# Side-chain replacements in a nanobody against fungal non-histone chromosomal protein 6

A helical surface that mixes charged, amide and nonpolar side chains poses a difficult chemical problem: a binder must shield the nonpolar groups from water without leaving polar ones buried and unpaired. Fungal non-histone chromosomal protein 6 presented such a site to a nanobody. All structures and binding outcomes here were computed, and none was tested experimentally.

Target sequence: MPKAAKGKSGKVEKRRGKKDPNAPKRGLSAYMFFANEQRENVREENPGVSFGQVGKILGERWKALSDKQRAPYEAKAAADKKRYEDEKQAYNAQADGDEEESS

Starting nanobody: QVQLVESGGGLVQAGGSLRLSCAASGSIDTIISMGWYRQAPGKQRELVATIWGDDLTRYADSVKGRFTISRDNAKNTVYLQMNSLKPEDTAVYYCRHKLVGYYESPEYWGQGTQVTVSS

Predicted complex (target, then binder):
Amino acid sequence: MPKAAKGKSGKVEKRRGKKDPNAPKRGLSAYMFFANEQRENVREENPGVSFGQVGKILGERWKALSDKQRAPYEAKAAADKKRYEDEKQAYNAQADGDEEESS
Amino acid sequence: QVQLVESGGGLVQAGGSLRLSCAASGSIDTIISMGWYRQAPGKQRELVATIWGDDLTRYADSVKGRFTISRDNAKNTVYLQMNSLKPEDTAVYYCRHKLVGYYESPEYWGQGTQVTVSS
């Protein structure tokens, strides 16, 4: 039930957490970058395997990488996290900017 | 650039053995995926064996138990030990190398080495 009390000058929740198509998308994980890159290679090397079996093979291959071999994917994930944080900050600043600084 | 050089092919009697080698050279930062393919006359090129990392191997059903893929990281070389060879193993064998962490996962092929198994 909404609180219909005297809260008209209270905090206004502007365009947060809803399915706003302009809201930034969360960053992909290192594994997700790896899986997106390698999915077609796995299909090519294992013709006729199911979608679920492709996922199992991708997981096995991810686990077999060394830290050095995972590093490019971790770098992609870190960059995407920074992209998300920058977009989130800009998105939130747009909402805050509607409150006018010259009051 | 990566260059792949295959060696070890030749003529062998049925039941015999050969070991193929694929040496990789050039600008190689991380070698993770290596494989062997073969193509017999009039047939499509087919996967024979792959190795991912140090020991995650996969084999075509037709060669399981007879062929073994392995690698020597110090030499950037992948091997295919072929035992109990049959005439139907006759083909040109190609080494394939794929890199990880690149935008489109570039792949490289060797020129091929002929394997002929006489009955």

Residues are numbered sequentially along each chain, not by an antibody scheme. Replacements were always made in the binder, and each trial was compared with the parent sequence, meaning the best design up to that point.

## G101T

G101T, in CDR3, came out ahead in the prediction and became the parent sequence. The glycine backbone had hydrogen-bonded to target Glu37 and Tyr73, whereas threonine only grazed Pro72 and Lys76. The binder shifted: its Ile31 backbone bonded to target Gln69, and its Val100 and Tyr102 settled against target Pro72 and Ala75, respectively, while Trp52 and Lys98 gave up some contacts. The benefit probably came from this repositioning.

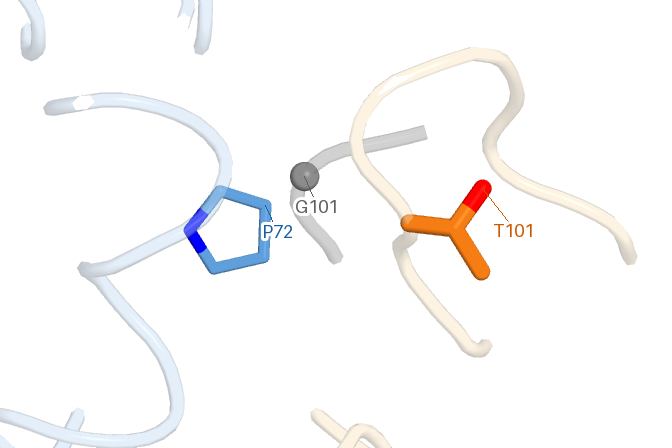
G101T near target Pro72, with the old binder laid onto the new pose; in close-ups the old side chain is gray, the new one orange and the target blue. Only one of the repeated predictions is pictured each time, with dashes for its possible hydrogen bonds; the text goes by what most predictions agree on, which may be fewer bonds.

## T30I + W52F

By the model, T30I + W52F was more likely to bind, and both replacements were carried forward. In CDR1, Thr30 had lacked a steady partner, but isoleucine lay against target Lys68, Gln69 and Pro72. In CDR2, Phe52 kept tryptophan's contacts with target Phe34 and Arg61, exchanging Gln38 for Leu65. Both added nonpolar contacts, so neither could be credited alone.

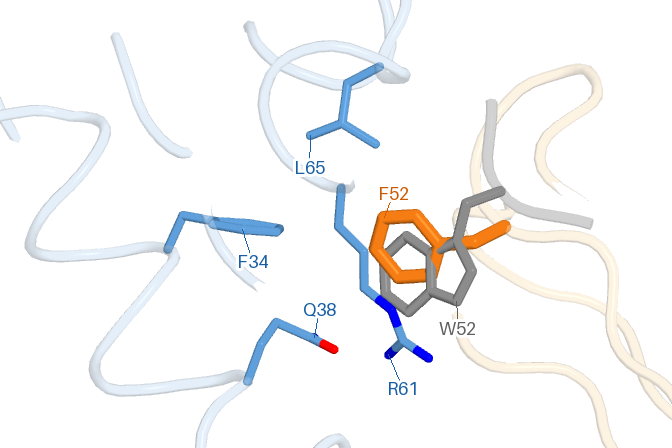
W52F with target Phe34, Gln38, Arg61 and Leu65.

## I31L + S105T

I31L + S105T fell far behind in the prediction. Leu31 lost the backbone hydrogen bond to target Gln69, and neighbouring binder Ile32 left target Leu65. In CDR3, Thr105 still touched target Glu37 but lacked serine's hydrogen bond. Altered branching may have disturbed either loop.

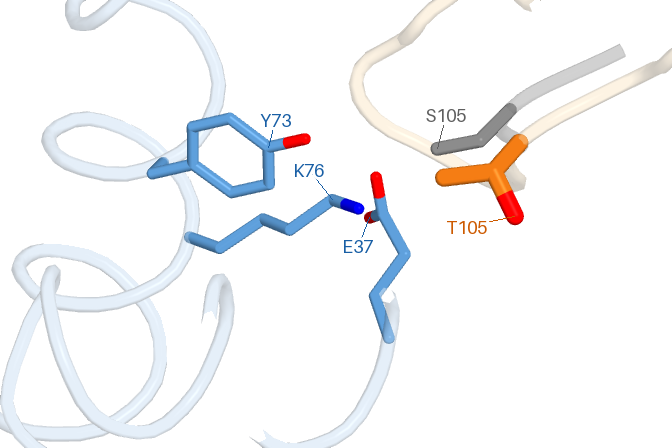
S105T with target Glu37, Tyr73 and Lys76.

## V100F

V100F made binding much less likely in the model. Valine had rested on target Pro72 and Tyr73, while phenylalanine merely brushed Glu37 and Tyr73. Binder Ile31 also lost its backbone bond, and binder Lys98 its salt bridge to target Glu45. The ring was probably too bulky here.

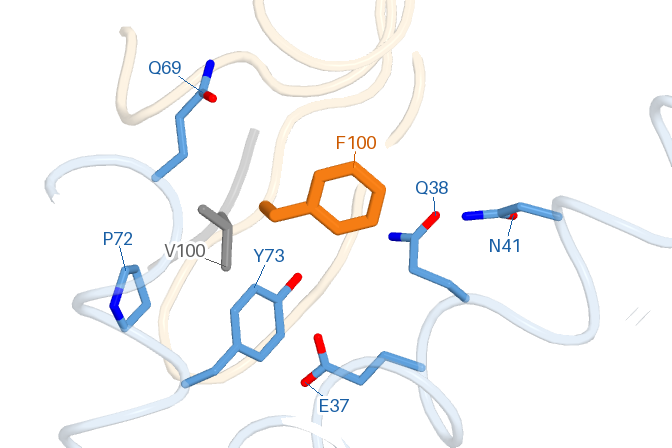
V100F with target residues including Glu37, Pro72 and Tyr73.

## D54E

D54E, in CDR2, moved ahead in the prediction and joined the parent sequence. Aspartate had only skimmed target Ala64, Ser66 and Gln69. Glutamate packed against Ser66 and formed a backbone-to-backbone hydrogen bond with Ala64, while the backbone of binder Gly53 bonded to target Gln69. Since the charge was unchanged, the longer side chain apparently let the loop seat better.

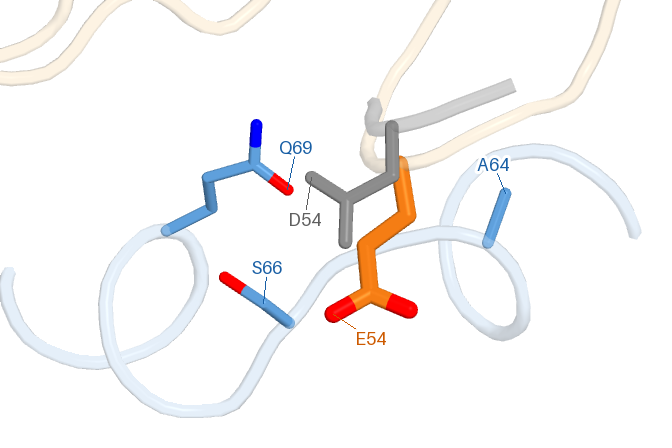
D54E with target Ala64, Ser66 and Gln69.

## V100T + E104D

V100T + E104D finished about level in the prediction and was not retained. Threonine, shaped like valine, traded packing on target Pro72 for hydrogen bonds to Glu37 and Tyr73. Asp104 grazed target Glu37, where glutamate had had no steady contact. Binder Ser105 lost its hydrogen bond and Glu54 its packing, so gains and losses may have cancelled.

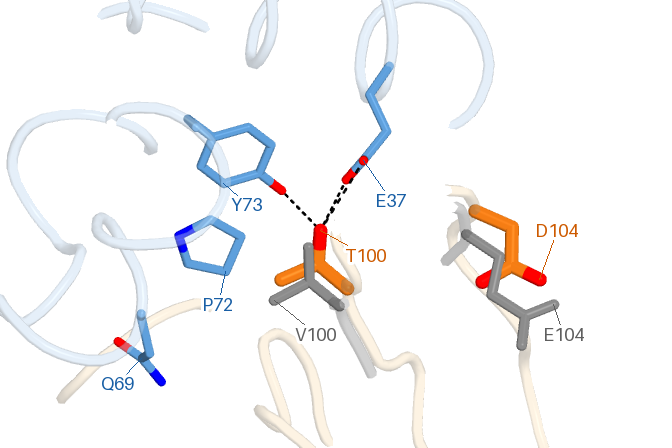
V100T + E104D with target Glu37, Gln69, Pro72 and Tyr73.

## F52L + E54Y

The model judged F52L + E54Y far less likely to bind. Phe52 had lain against target Phe34, Gln38, Arg61 and Leu65, and Glu54 against Ala64 and Ser66. The variant could not be placed reliably, and this trial alone could not apportion the loss.

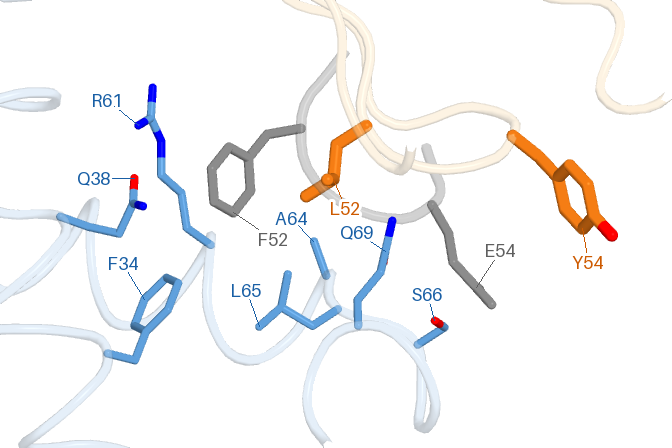
F52L + E54Y laid onto the earlier pose, with target residues including Phe34, Arg61, Ala64 and Ser66.

## E54Y

E54Y alone came out far behind in the prediction. Glutamate's contacts with target Ala64 and Ser66 again gave way to an uncertain binding position, so this replacement sufficed to unsettle the modelled complex. Tyrosine's long, rigid side chain may not have fitted.

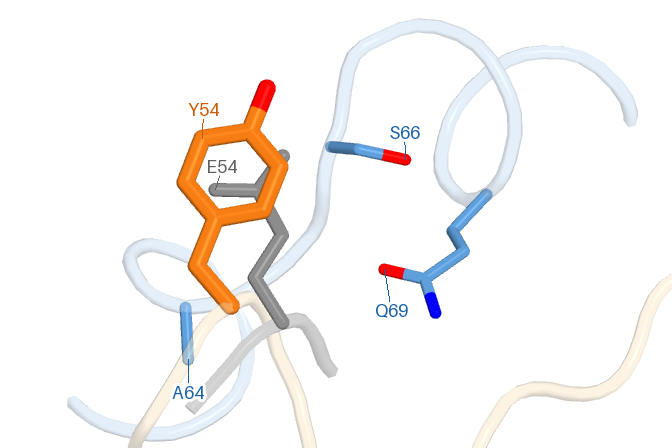
E54Y laid onto the earlier pose, with target Ala64, Ser66 and Gln69.

## F52L

With F52L alone, predicted binding was also far less likely. Leucine kept target Arg61 but lost Phe34, Gln38 and Leu65, and binder Ile32 came away from Leu65 too. Hydrophobicity was apparently insufficient without a broad ring to span the patch.

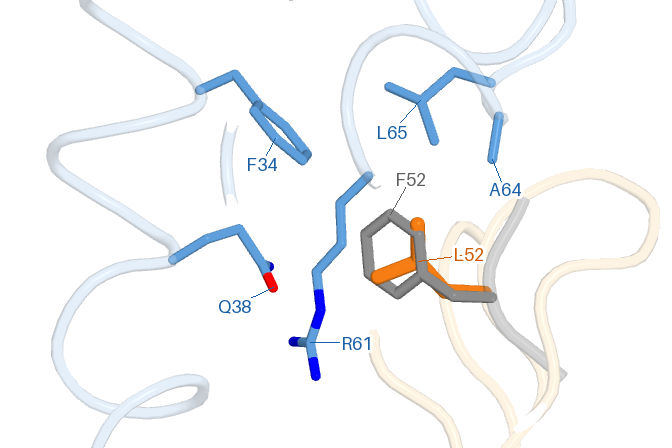
F52L with target Phe34, Gln38, Arg61, Ala64 and Leu65.

## G53Y + Y102V

G53Y + Y102V trailed the parent sequence widely in the prediction. Gly53 had bonded to target Gln69, while Tyr102 had covered target Ala75 and Lys76 and bonded to the latter through its backbone. No dependable arrangement emerged for the variant, so crowding in CDR2 and lost packing in CDR3 both remained possible causes.

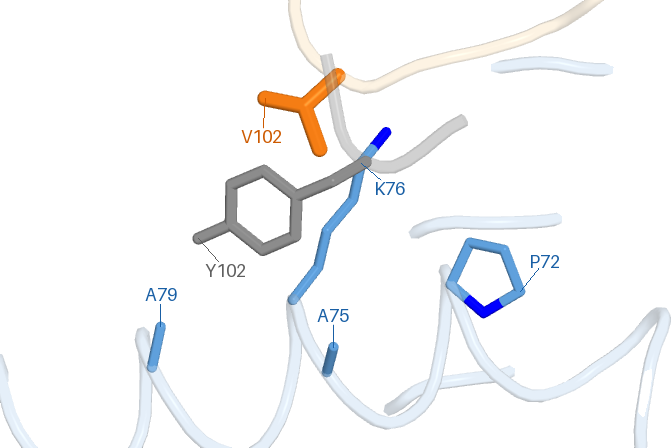
Y102V laid onto the earlier pose, with target Pro72, Ala75, Lys76 and Ala79.

## I30L + F52Y

I30L + F52Y was less likely to bind, by the model. Leu30 kept target Lys68 and Pro72 but lost Gln69. Tyr52 preserved most of the ring's packing and hydrogen-bonded to target Gln38, while binder Arg58 lost its bond to the target Glu45 backbone. An added hydrogen bond thus did not guarantee improvement, though neither replacement was isolated.

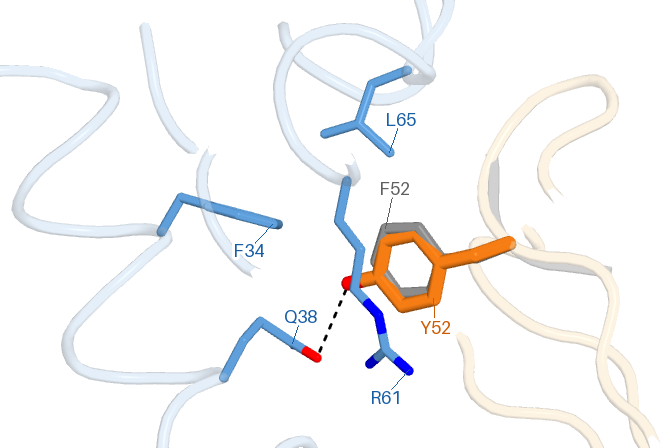
F52Y with target Phe34, Gln38, Arg61 and Leu65.

## E54H + R58N

Predicted binding was essentially unchanged by E54H + R58N, and the parent sequence stood. His54 kept the backbone bond to target Ala64 without packing on Ser66. In CDR2, Arg58 had hydrogen-bonded to target Asn46 and the Glu45 backbone, whereas the shorter asparagine scarcely reached Asn46. Neither original charge seemed essential.

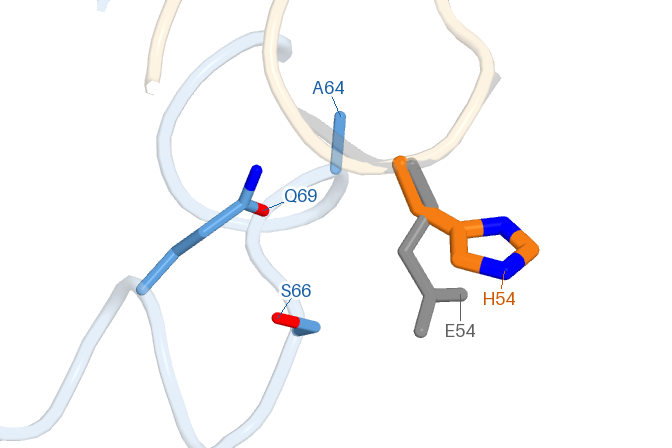
E54H with target Ala64, Ser66 and Gln69.

## E54D + L56F

E54D + L56F dropped far behind in the prediction. Restoring aspartate removed the CDR2 backbone bonds to target Ala64 and Gln69. Phe56 added target Glu60 to leucine's contacts with Arg61 and Ala64, but binder Phe52 lost target Gln38. The earlier D54E trial implicated aspartate, while phenylalanine's share remained unknown.

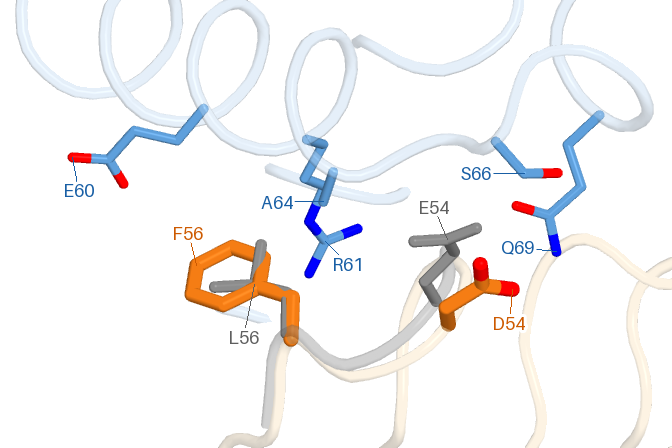
E54D + L56F with target Glu60, Arg61, Ala64, Ser66 and Gln69.

## I32D

I32D, in CDR1, left the binder much less likely to bind in the model. Isoleucine had packed against target Leu65 and Tyr73, and with aspartate no trustworthy pose was found. Burying a carboxylate against these largely nonpolar groups would be costly.

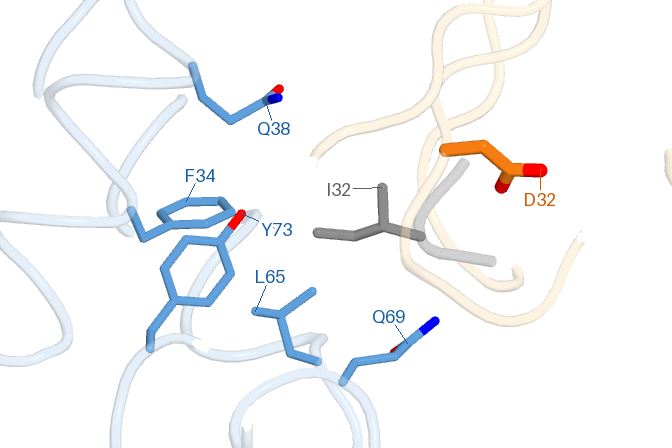
I32D with target Phe34, Gln38, Leu65, Gln69 and Tyr73.

## R58K

R58K roughly tied with the parent sequence in the prediction and was not adopted. Lysine kept the hydrogen bond to target Asn46 but lost that to the Glu45 backbone, again suggesting a tolerant position.

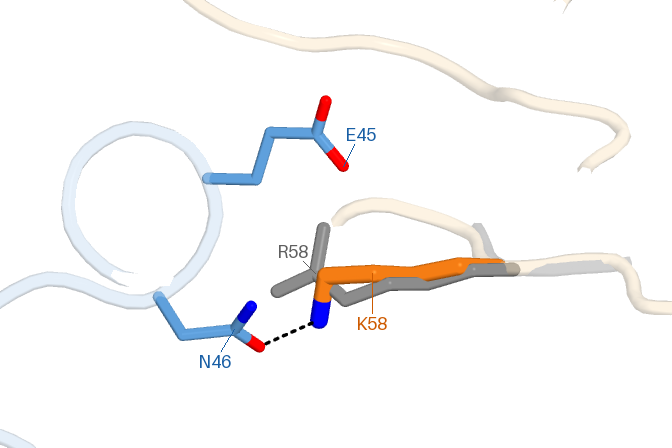
R58K with target Glu45 and Asn46.

## I32T

The prediction put I32T far behind. Threonine touched target Gln69 instead of Leu65 and Tyr73, and the binder shifted, losing contacts at its Ile30, Phe52 and Gly53. Threonine is uncharged and branched like isoleucine, so the loss of nonpolar bulk probably mattered for both replacements at this position.

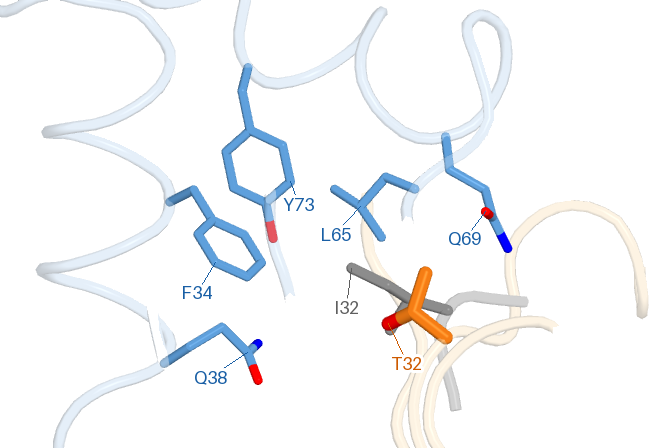
I32T with target Phe34, Gln38, Leu65, Gln69 and Tyr73.

## The resulting design and the demands of the site

The best design carried T30I + W52F + D54E + G101T. It came out far ahead of the starting nanobody in the prediction, with a confidently modelled interface.

Final sequence: QVQLVESGGGLVQAGGSLRLSCAASGSIDIIISMGWYRQAPGKQRELVATIFGEDLTRYADSVKGRFTISRDNAKNTVYLQMNSLKPEDTAVYYCRHKLVTYYESPEYWGQGTQVTVSS

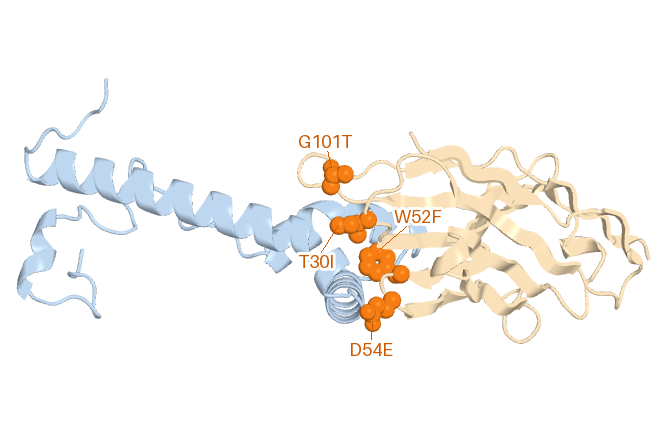
The final complex, with the target pale blue, the binder pale orange and side chains that differ from the start as orange spheres.

The predictions favored closely fitted nonpolar side chains on the binder: isoleucine at 32 against target Leu65 and Tyr73, an aromatic ring at 52 against Phe34, Arg61 and Leu65, and a compact, branched residue at 100 beside Tyr73. Binder Ile30 and Tyr102 extended this packing, although neither was tested alone.

Around this core, the model favored threonine over glycine at binder position 101 and glutamate over aspartate at 54, along with backbone hydrogen bonds from CDR1 and CDR2 to target Gln69 and Ala64. Binder Lys98 and Ser105 supplied polar partners for target Asn41, Glu45 and Glu37, while position 58 tolerated change. The predictions argued against small polar residues at 32, leucine at 52, tyrosine at 54 and phenylalanine at 100.